The target is a bacterial serine protease.

Target sequence: MKNHGLAALAMFALTAAAPAPGERGAGAFERAMLDGQNEARAAAGVPPLTWDDRLAADAAVWADHIAETGRFEHSTWPRGGDPAGEGENLWMGSRGYFSYAQMVDTWVDEQRYFVDGAMPNLSTTGNWRDVGHYTQIIWRGTTRVGCALASGGDNDFVVCRYSSPGNVMGSRAR

Starting minibinder sequence: QIIKDSYFRFDNIKDKEDLDKAEKFVEKMIDQMLEDEEIRKKVKKEAEEFIKKLKERDDVEKAGEEIEKFVDEWMEKYLK

Folding the sequences together gives this model.
Amino acid sequence: MKNHGLAALAMFALTAAAPAPGERGAGAFERAMLDGQNEARAAAGVPPLTWDDRLAADAAVWADHIAETGRFEHSTWPRGGDPAGEGENLWMGSRGYFSYAQMVDTWVDEQRYFVDGAMPNLSTTGNWRDVGHYTQIIWRGTTRVGCALASGGDNDFVVCRYSSPGNVMGSRAR
Amino acid sequence: QIIKDSYFRFDNIKDKEDLDKAEKFVEKMIDQMLEDEEIRKKVKKEAEEFIKKLKERDDVEKAGEEIEKFVDEWMEKYLK
């Protein structure tokens, strides 16, 4: 009976490891990107996104560009092939260090500062950039998403493309 | 280290009244993003001149994209 307490404590301690590369793979990336964003949308009361392979291909072109050039910047207009244009979220971090879920979480965690107003008045901080990834994720008018991962040098890069684009000035996210 | 960059959009610019609304939104963005008062005054003046030039054109079809590019350029210049 006394060893049960020690085993339980040891098991709990074994689950408290530092962030490490999580599940990786072709389907794992798409699943993590979609599931993390749709969890946030459900919590915000908006319909889920559907994955769009064309948006993902457009995202891959730009992610590869960032990885090849080392220039971490948004793509210029027109973005990709979608007639309505494409919204874009960007992420960069140490290569191989972050799980796919952790990448999405860094965008979704901006929710702590979100207030339900019209762009650009969406943040308790007074700066829309503090919530702009989250507000794109929960943007009601956005129905499709596609994302890609590329690696270059010491970094991983994620690009997500959205249609229709969110973060429209004067409009509300939901 | 994690670095992120977010996206914004100016769409539905169909006429000069929409450009007036866009100018007000650009001024709000400047106030939110730039802390230095002298830089804010400078960039607001530059924005006013830029929007004035857009209003002088017969066709504003691409004005939203041009405003987005203008904002991106000053963000890169002053927020680094």
């Amino acid at each position: 009976m006394k060893n049960h307490g020690l085993a339980a404590l040891a098991m709990f301690a074994l689950t408290a490891a530092a962030p490490a590369p999580g599940e990786r793979g072709a389907g794992a990336f798409e699943r993590a990107m979609l599931d993390g964003q749709n969890e946030a949308r459900a919590a915000a009361g908006v319909p889920p996104l559907t994955w769009d392979d064309r948006l993902a291909a457009d995202a891959a072109v730009w992610a590869d560009h960032i990885a090849e050039t080392g220039r971490f910047e948004h793509s210029t207009w027109p973005r990709g092939g979608d007639p309505a244009g494409e919204g874009e979220n960007l992420w960069m971090g140490s290569r191989g260090y972050f799980s796919y879920a952790q990448m999405v979480d860094t965008w979704v965690d901006e929710q702590r500062y979100f207030v339900d107003g019209a762009m650009p008045n969406l943040s308790t901080t007074g700066n829309w950039r503090d919530v702009g990834h989250y507000t794109q994720i929960i943007w009601r008018g956005t129905t499709r998403v596609g994302c890609a991962l590329a690696s270059g040098g010491d970094n991983d890069f994620v690009v997500c493309r959205y249609s229709s684009p969110g973060n429209v000035m004067g409009s509300r996210a939901r | 280290q994690i670095i992120k960059d977010s996206y914004f959009r100016f769409d539905n610019i169909k006429d000069k009244e929409d450009l007036d609304k866009a100018e007000k939104f650009v001024e709000k963005m400047i106030d939110q993003m730039l802390e230095d008062e002298e830089i804010r005054k400078k960039v607001k003046k530059e924005a006013e001149e830029f929007i004035k030039k857009l209003k002088e054109r017969d066709d504003v079809e691409k004005a939203g994209e041009e405003i987005e590019k203008f904002v991106d350029e000053w963000m890169e210049k002053y927020l680094k």

Every structure and binding outcome described here is predicted by computer, and none has been measured.

The first round makes the change p.Met33Glu in the starting design, which serves as the parent, and the result is predicted to be damaging. In the binder's first helix, Met33 lies against the target's Trp128 and Arg129. Glutamate might seem a natural partner for arginine, but the variant yields no reliable model of the complex. A likely reason is that a charged group is a poor substitute for methionine's flexible, nonpolar chain beside a tryptophan ring.

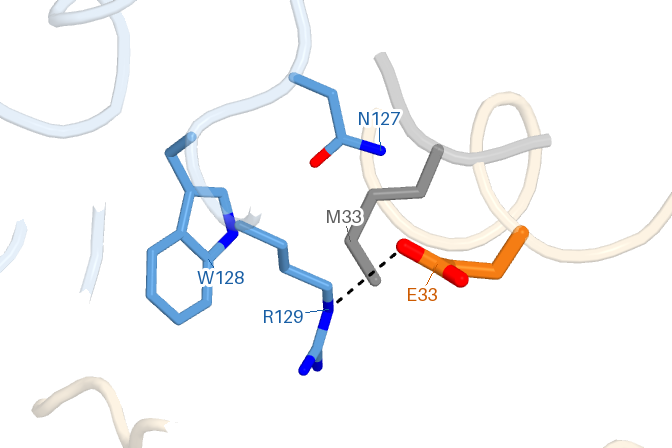
The p.Met33Glu change beside target Asn127, Trp128 and Arg129, with the old side chain in gray, the new one in orange and target residues in blue. Only one of the repeated predictions is pictured each time, with dashes for its possible hydrogen bonds; the discussion ignores those that don't recur across predictions.

With p.Phe8Leu, the binder is predicted to bind more weakly. Phe8 sits in the loop after the binder's first strand and touches target Trp128 and Met169, both good partners for an aromatic ring. Leucine is also hydrophobic, but it is smaller and lacks a flat face, so it may fill this space less well. Its contacts are unknown, because the variant cannot be placed on the target with confidence.

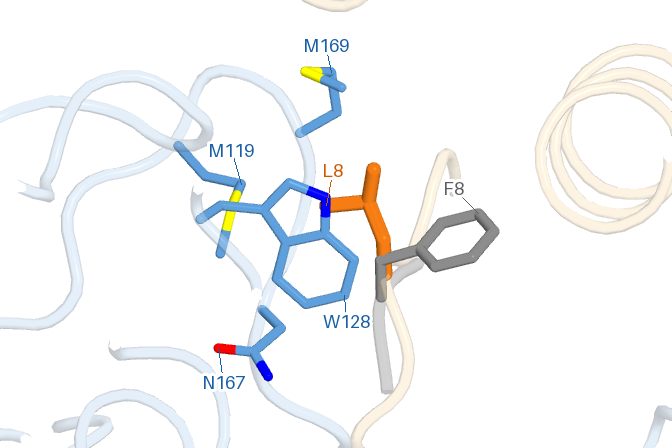
The p.Phe8Leu change with target Met119, Trp128, Asn167 and Met169.

The neighboring change, p.Arg9Gly, is predicted to be damaging. The parent's Arg9 rests against target Trp77 and Val168, while its main chain forms hydrogen bonds with the main chain of Asn167 and Met169. Glycine removes the side chain and makes the loop more flexible. Either effect could explain why no dependable bound structure emerges.

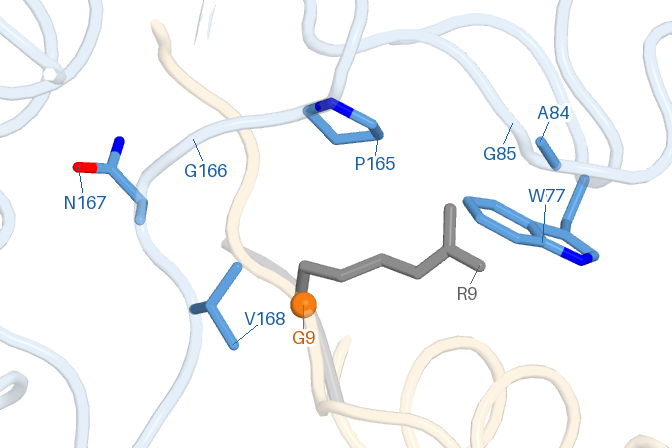
The p.Arg9Gly change near target Trp77, Pro165, Asn167 and Val168.

Much the same follows for p.Gln32Thr, which is predicted to weaken binding. From the first helix, the parent's Gln32 hydrogen-bonds to the backbone of target Pro120 and Trp128 and to the side chain of Asn121. It also touches Pro120, Gly126 and Asn127, and its own backbone bonds to Asn127. Threonine is probably too short to span these partners, and its branched shape is less suited to a helix. The variant's position on the target is uncertain.

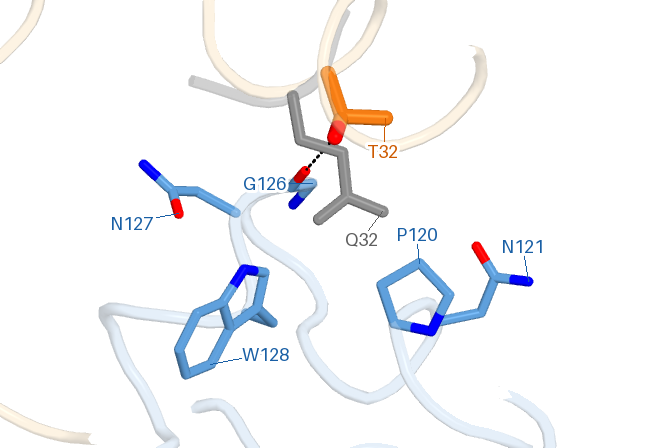
The p.Gln32Thr change among target Pro120, Asn121, Gly126, Asn127 and Trp128.

Returning to position 9, p.Arg9Gln is predicted to be severely damaging, again without a trustworthy complex. Glutamine does not loosen the backbone as glycine does, so flexibility cannot account for both results. What both lack is arginine's reach and its flat, positively charged tip, which may favor the ring of target Trp77. The parent's contacts do not explain why glutamine fares worse than glycine.

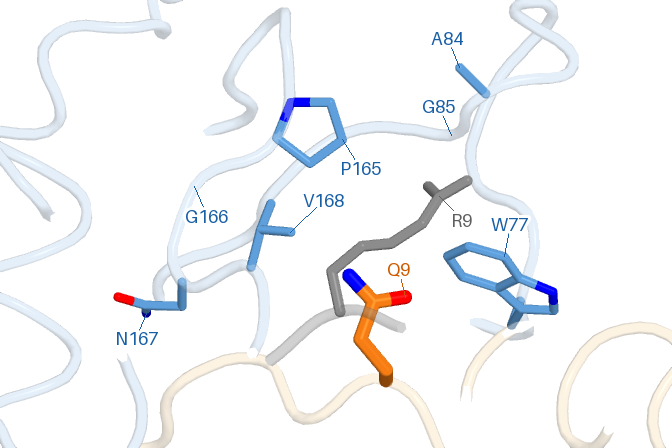
The p.Arg9Gln change near target Trp77, Pro165, Asn167 and Val168.

The change p.Phe25Leu is predicted to be strongly advantageous, and this variant becomes the parent. Binder position 25, in the first helix, meets target Met169 and Gly170 both before and after the change, so the contacts alone do not explain the gain. Leucine favors helices and is less bulky than phenylalanine. It may let the helix settle more comfortably against this target loop while keeping the contact hydrophobic.

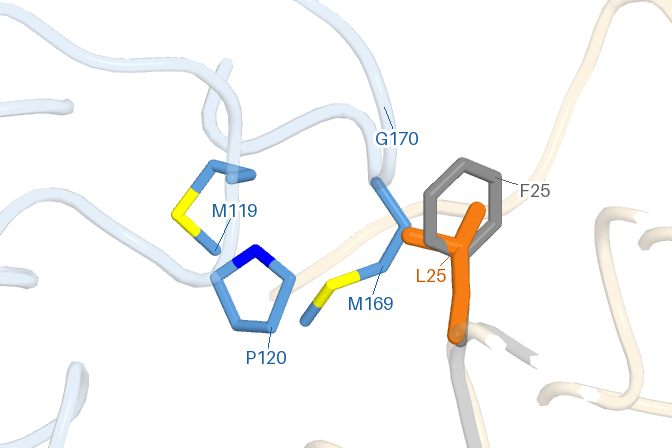
The p.Phe25Leu change with target Met119, Pro120, Met169 and Gly170.

Against this new parent, p.Phe10His is predicted to bind far more weakly. The binder's loop residue Phe10 is another of the side chains gathered around target Met169. Histidine retains a ring, but a smaller and more polar one, which is probably a poorer match for methionine. No convincing arrangement of the two proteins is found.

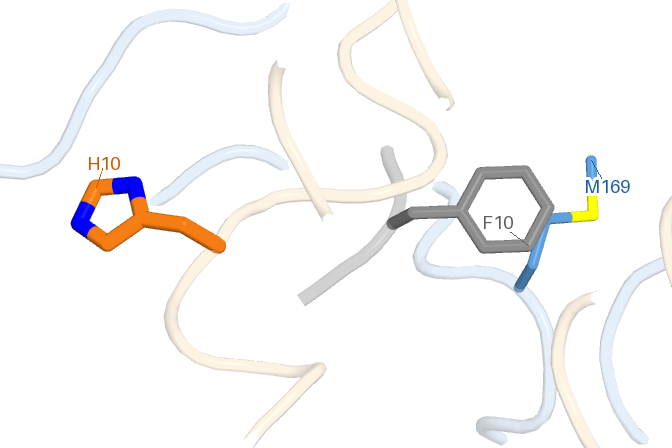
The p.Phe10His change beside target Met169, with the variant superimposed on the parent's bound position.

At the same site, p.Phe10Met is also predicted to be highly damaging. The binder's Met10 still touches target Met169, although its Lys28 loses contact with target Pro120. Since neither a polar ring nor a flexible nonpolar chain can stand in for phenylalanine, the site appears to need a group that is both rigid and hydrophobic. Such a ring might also help to hold the binder's own loop in shape.

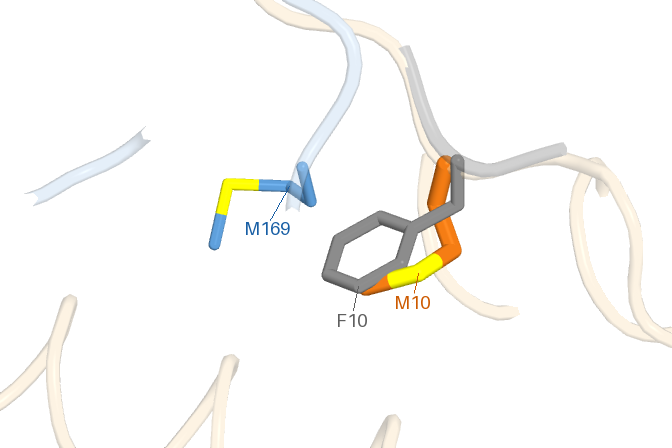
The p.Phe10Met change beside target Met169.

In the binder's third helix, p.Leu79Phe is predicted to reduce affinity. Leu79 only grazes target Arg129, whereas phenylalanine makes fuller contact with it, and the backbone of binder Gln1 gains a hydrogen bond to target Ser94. These additions do not explain the decline. The larger ring may crowd its surroundings, and the round shows that extra contacts need not make a better design.

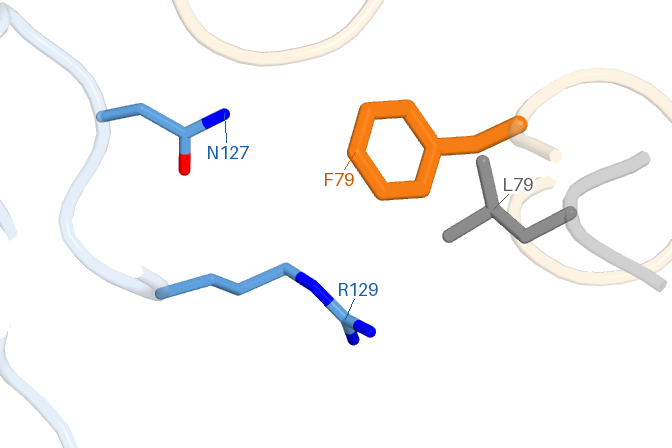
The p.Leu79Phe change near target Asn127 and Arg129.

The next round, p.Ser6Asn, is predicted to be tolerated, and the parent is retained. In the binder's strand, Ser6 touches target Gly132 and uses its backbone to hydrogen-bond with His74 and His133. Asparagine keeps the His74 bond, gives up the other contacts and forms a hydrogen bond to Arg129, while binder Tyr7 picks up target Glu86. The gains and losses seem to balance for these two small polar residues.

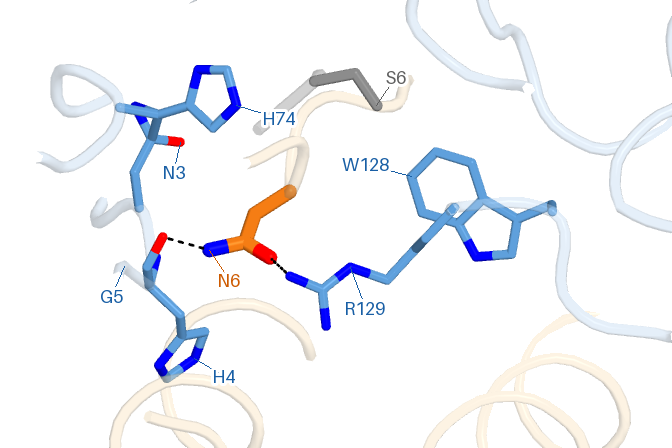
The p.Ser6Asn change near target His74, Trp128 and Arg129, with the parent binder superimposed on the variant's bound position.

One residue earlier, p.Asp5Tyr is predicted to be damaging. The parent's Asp5 forms a salt bridge with target Arg129, touches His74 and Leu90, and makes backbone hydrogen bonds with Leu90 and His133. Tyrosine lies against His74 and Arg129 and bonds to His74 through its backbone, but the salt bridge and both original hydrogen bonds disappear. Binder Ile2 also leaves target Trp91, Phe98 and Thr106 for Met92, while Gln1 meets Phe98. A bulky, uncharged ring thus appears to disturb the seating of the whole strand.

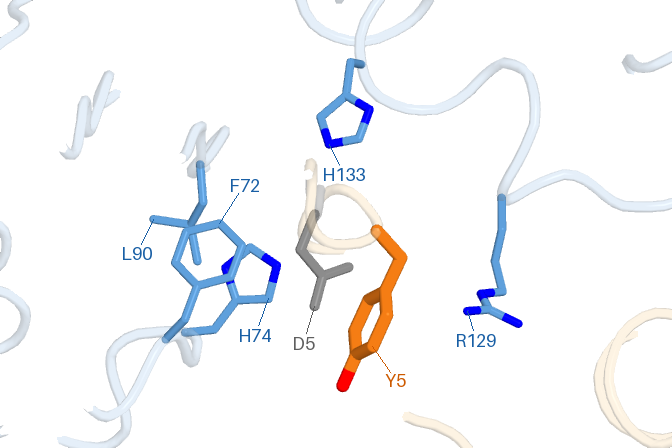
The p.Asp5Tyr change with target Phe72, His74, Leu90, Arg129 and His133.

By contrast, p.Asp5Glu leaves predicted binding about the same, and it is not carried forward. Glutamate preserves the salt bridge to target Arg129 and the backbone bonds with Leu90 and His133, and it reaches Phe72 as well. Taken with the tyrosine result, this suggests that the site favors a negative charge but has room for a slightly longer chain.

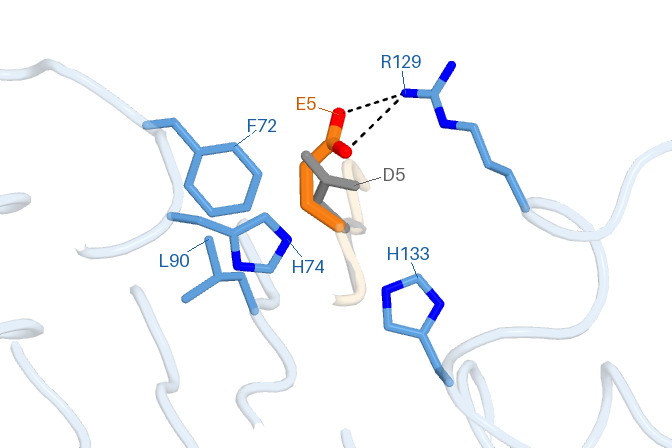
The p.Asp5Glu change with target Phe72, His74, Leu90, Arg129 and His133.

The change p.Leu79Val is predicted to be tolerated, so the parent keeps its leucine. Like leucine, valine makes only glancing contact with target Arg129. This binder position seems to contribute little directly, accepting a smaller aliphatic side chain more readily than the larger phenylalanine.

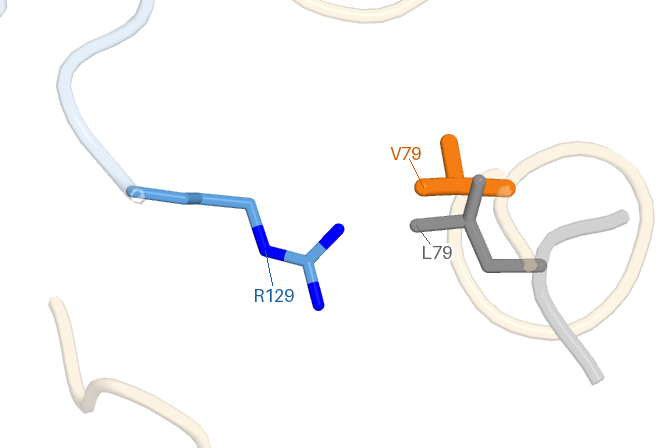
The p.Leu79Val change near target Arg129.

With p.Lys28Gln, the binder is predicted to bind more tightly, and the change joins Leu25 in a new parent. Lys28, in the first helix, rests against target Pro120. Glutamine exchanges that contact for a hydrogen bond to Asn121, while elsewhere binder Tyr7 loses touch with target Gly87. The gain may come from giving the asparagine a well-placed polar partner, although removing the positive charge could also contribute.

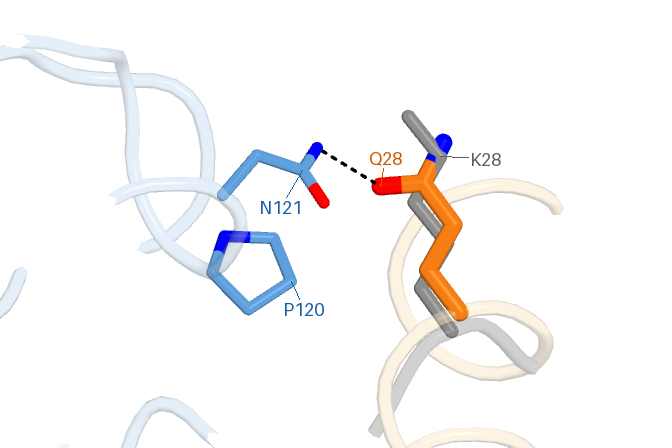
The p.Lys28Gln change beside target Pro120 and Asn121.

Near the binder's amino terminus, p.Ile2Val is predicted to be neutral and is not adopted. Both side chains contact target Trp91, Phe98 and Thr106. This largely hydrophobic patch appears to be served equally well by either branched residue, with little depending on isoleucine's additional carbon.

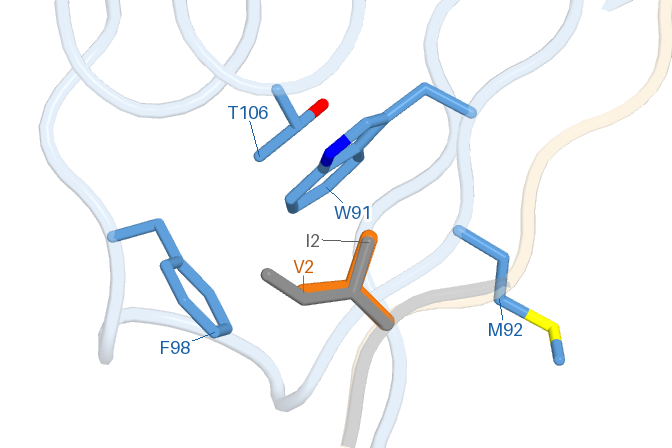
The p.Ile2Val change with target Trp91, Met92, Phe98 and Thr106.

The change p.Tyr7Ser is predicted to be advantageous, and the variant takes over as the parent. Just beyond the binder's strand, Tyr7 lies against target His74 and Arg79. Serine gives up those contacts and sits against Glu88, hydrogen-bonding to that residue's backbone through both its own backbone and its hydroxyl group. The backbone bond to target Asn167 persists. A small polar residue probably lets the binder draw closer to the target strand and extend its pairing with it.

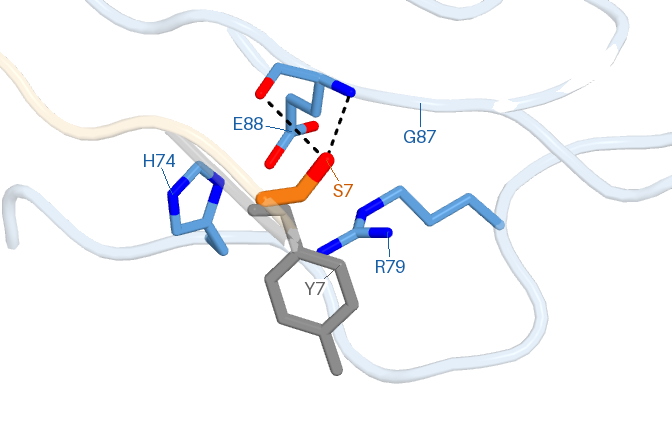
The p.Tyr7Ser change with target His74, Arg79, Gly87 and Glu88.

From that parent, p.Ser7Ile is predicted to bind more weakly, so serine stays. Isoleucine touches target His74, Arg79, Gly87 and Glu88 and keeps the bond to Asn167, while binder Ile2 gains contact with target Thr106. However, both hydrogen bonds to Glu88 are lost. Tyrosine also lacks them, which supports the inference that close polar pairing is worth more here than broad side-chain contact.

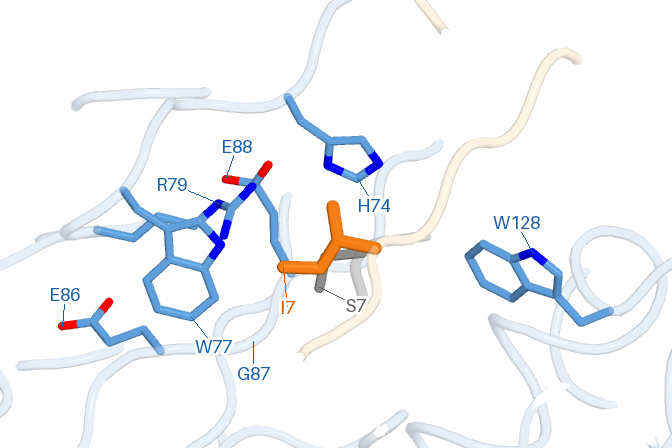
The p.Ser7Ile change near target His74, Arg79, Gly87 and Glu88.

The change p.Gln28Glu is predicted to be tolerated, and the parent stands. Glutamate has nearly the same shape as glutamine and likewise hydrogen-bonds to target Asn121. The two residues share this bond and lysine does not make it, so the bond is a plausible source of their advantage. The added negative charge makes no evident difference.

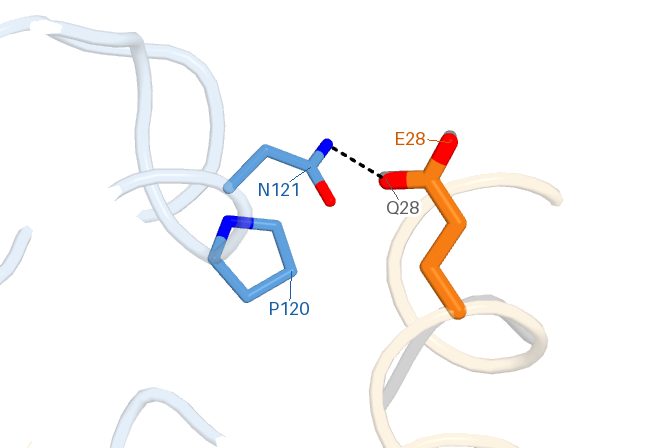
The p.Gln28Glu change beside target Pro120 and Asn121.

The best design overall carries p.Phe25Leu, p.Lys28Gln and p.Tyr7Ser. It is predicted to bind far more tightly than the starting design, and its interface is modelled with confidence.

Final minibinder sequence: QIIKDSSFRFDNIKDKEDLDKAEKLVEQMIDQMLEDEEIRKKVKKEAEEFIKKLKERDDVEKAGEEIEKFVDEWMEKYLK

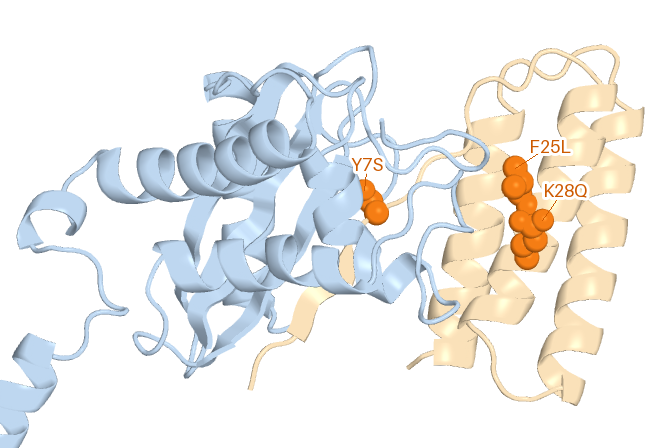
The whole final complex, with the target in pale blue, the binder in pale orange and the side chains that differ from the start as orange spheres.

For this target, the predictions favor a binder that pairs its backbone with the target strand at Glu88, Leu90 and Met92, using binder positions 7, 5 and 3. Along that stretch, position 2 accepts isoleucine or valine, position 5 prefers an acid facing target Arg129, and position 6 accepts serine or asparagine. Position 7 does best with serine, which can bond to the backbone of target Glu88. Binder Ile3 against target Phe72 and Met92, and the salt bridge from binder Lys4 to target Glu110, are present in both the starting and final models, but neither is tested by a change.

The following loop appears less forgiving. The predictions favor phenylalanine at binder positions 8 and 10 around target Met169, with Phe8 also meeting Trp128, and arginine at position 9 against target Trp77 and Val168. In the first helix, they favor leucine at 25 against target Met169 and Gly170, glutamine or glutamate at 28 for Asn121, glutamine at 32 for its network of hydrogen bonds, and methionine at 33 against Trp128 and Arg129.

The changes to avoid, on these predictions, are replacing either loop phenylalanine, shortening Arg9 or Gln32, putting an acid at position 33, and adding bulk at positions 5, 7, 25 or 79. Where the two backbones approach closely, a modest side chain with a well-placed hydrogen bond is favored over a larger one that simply touches more of the target.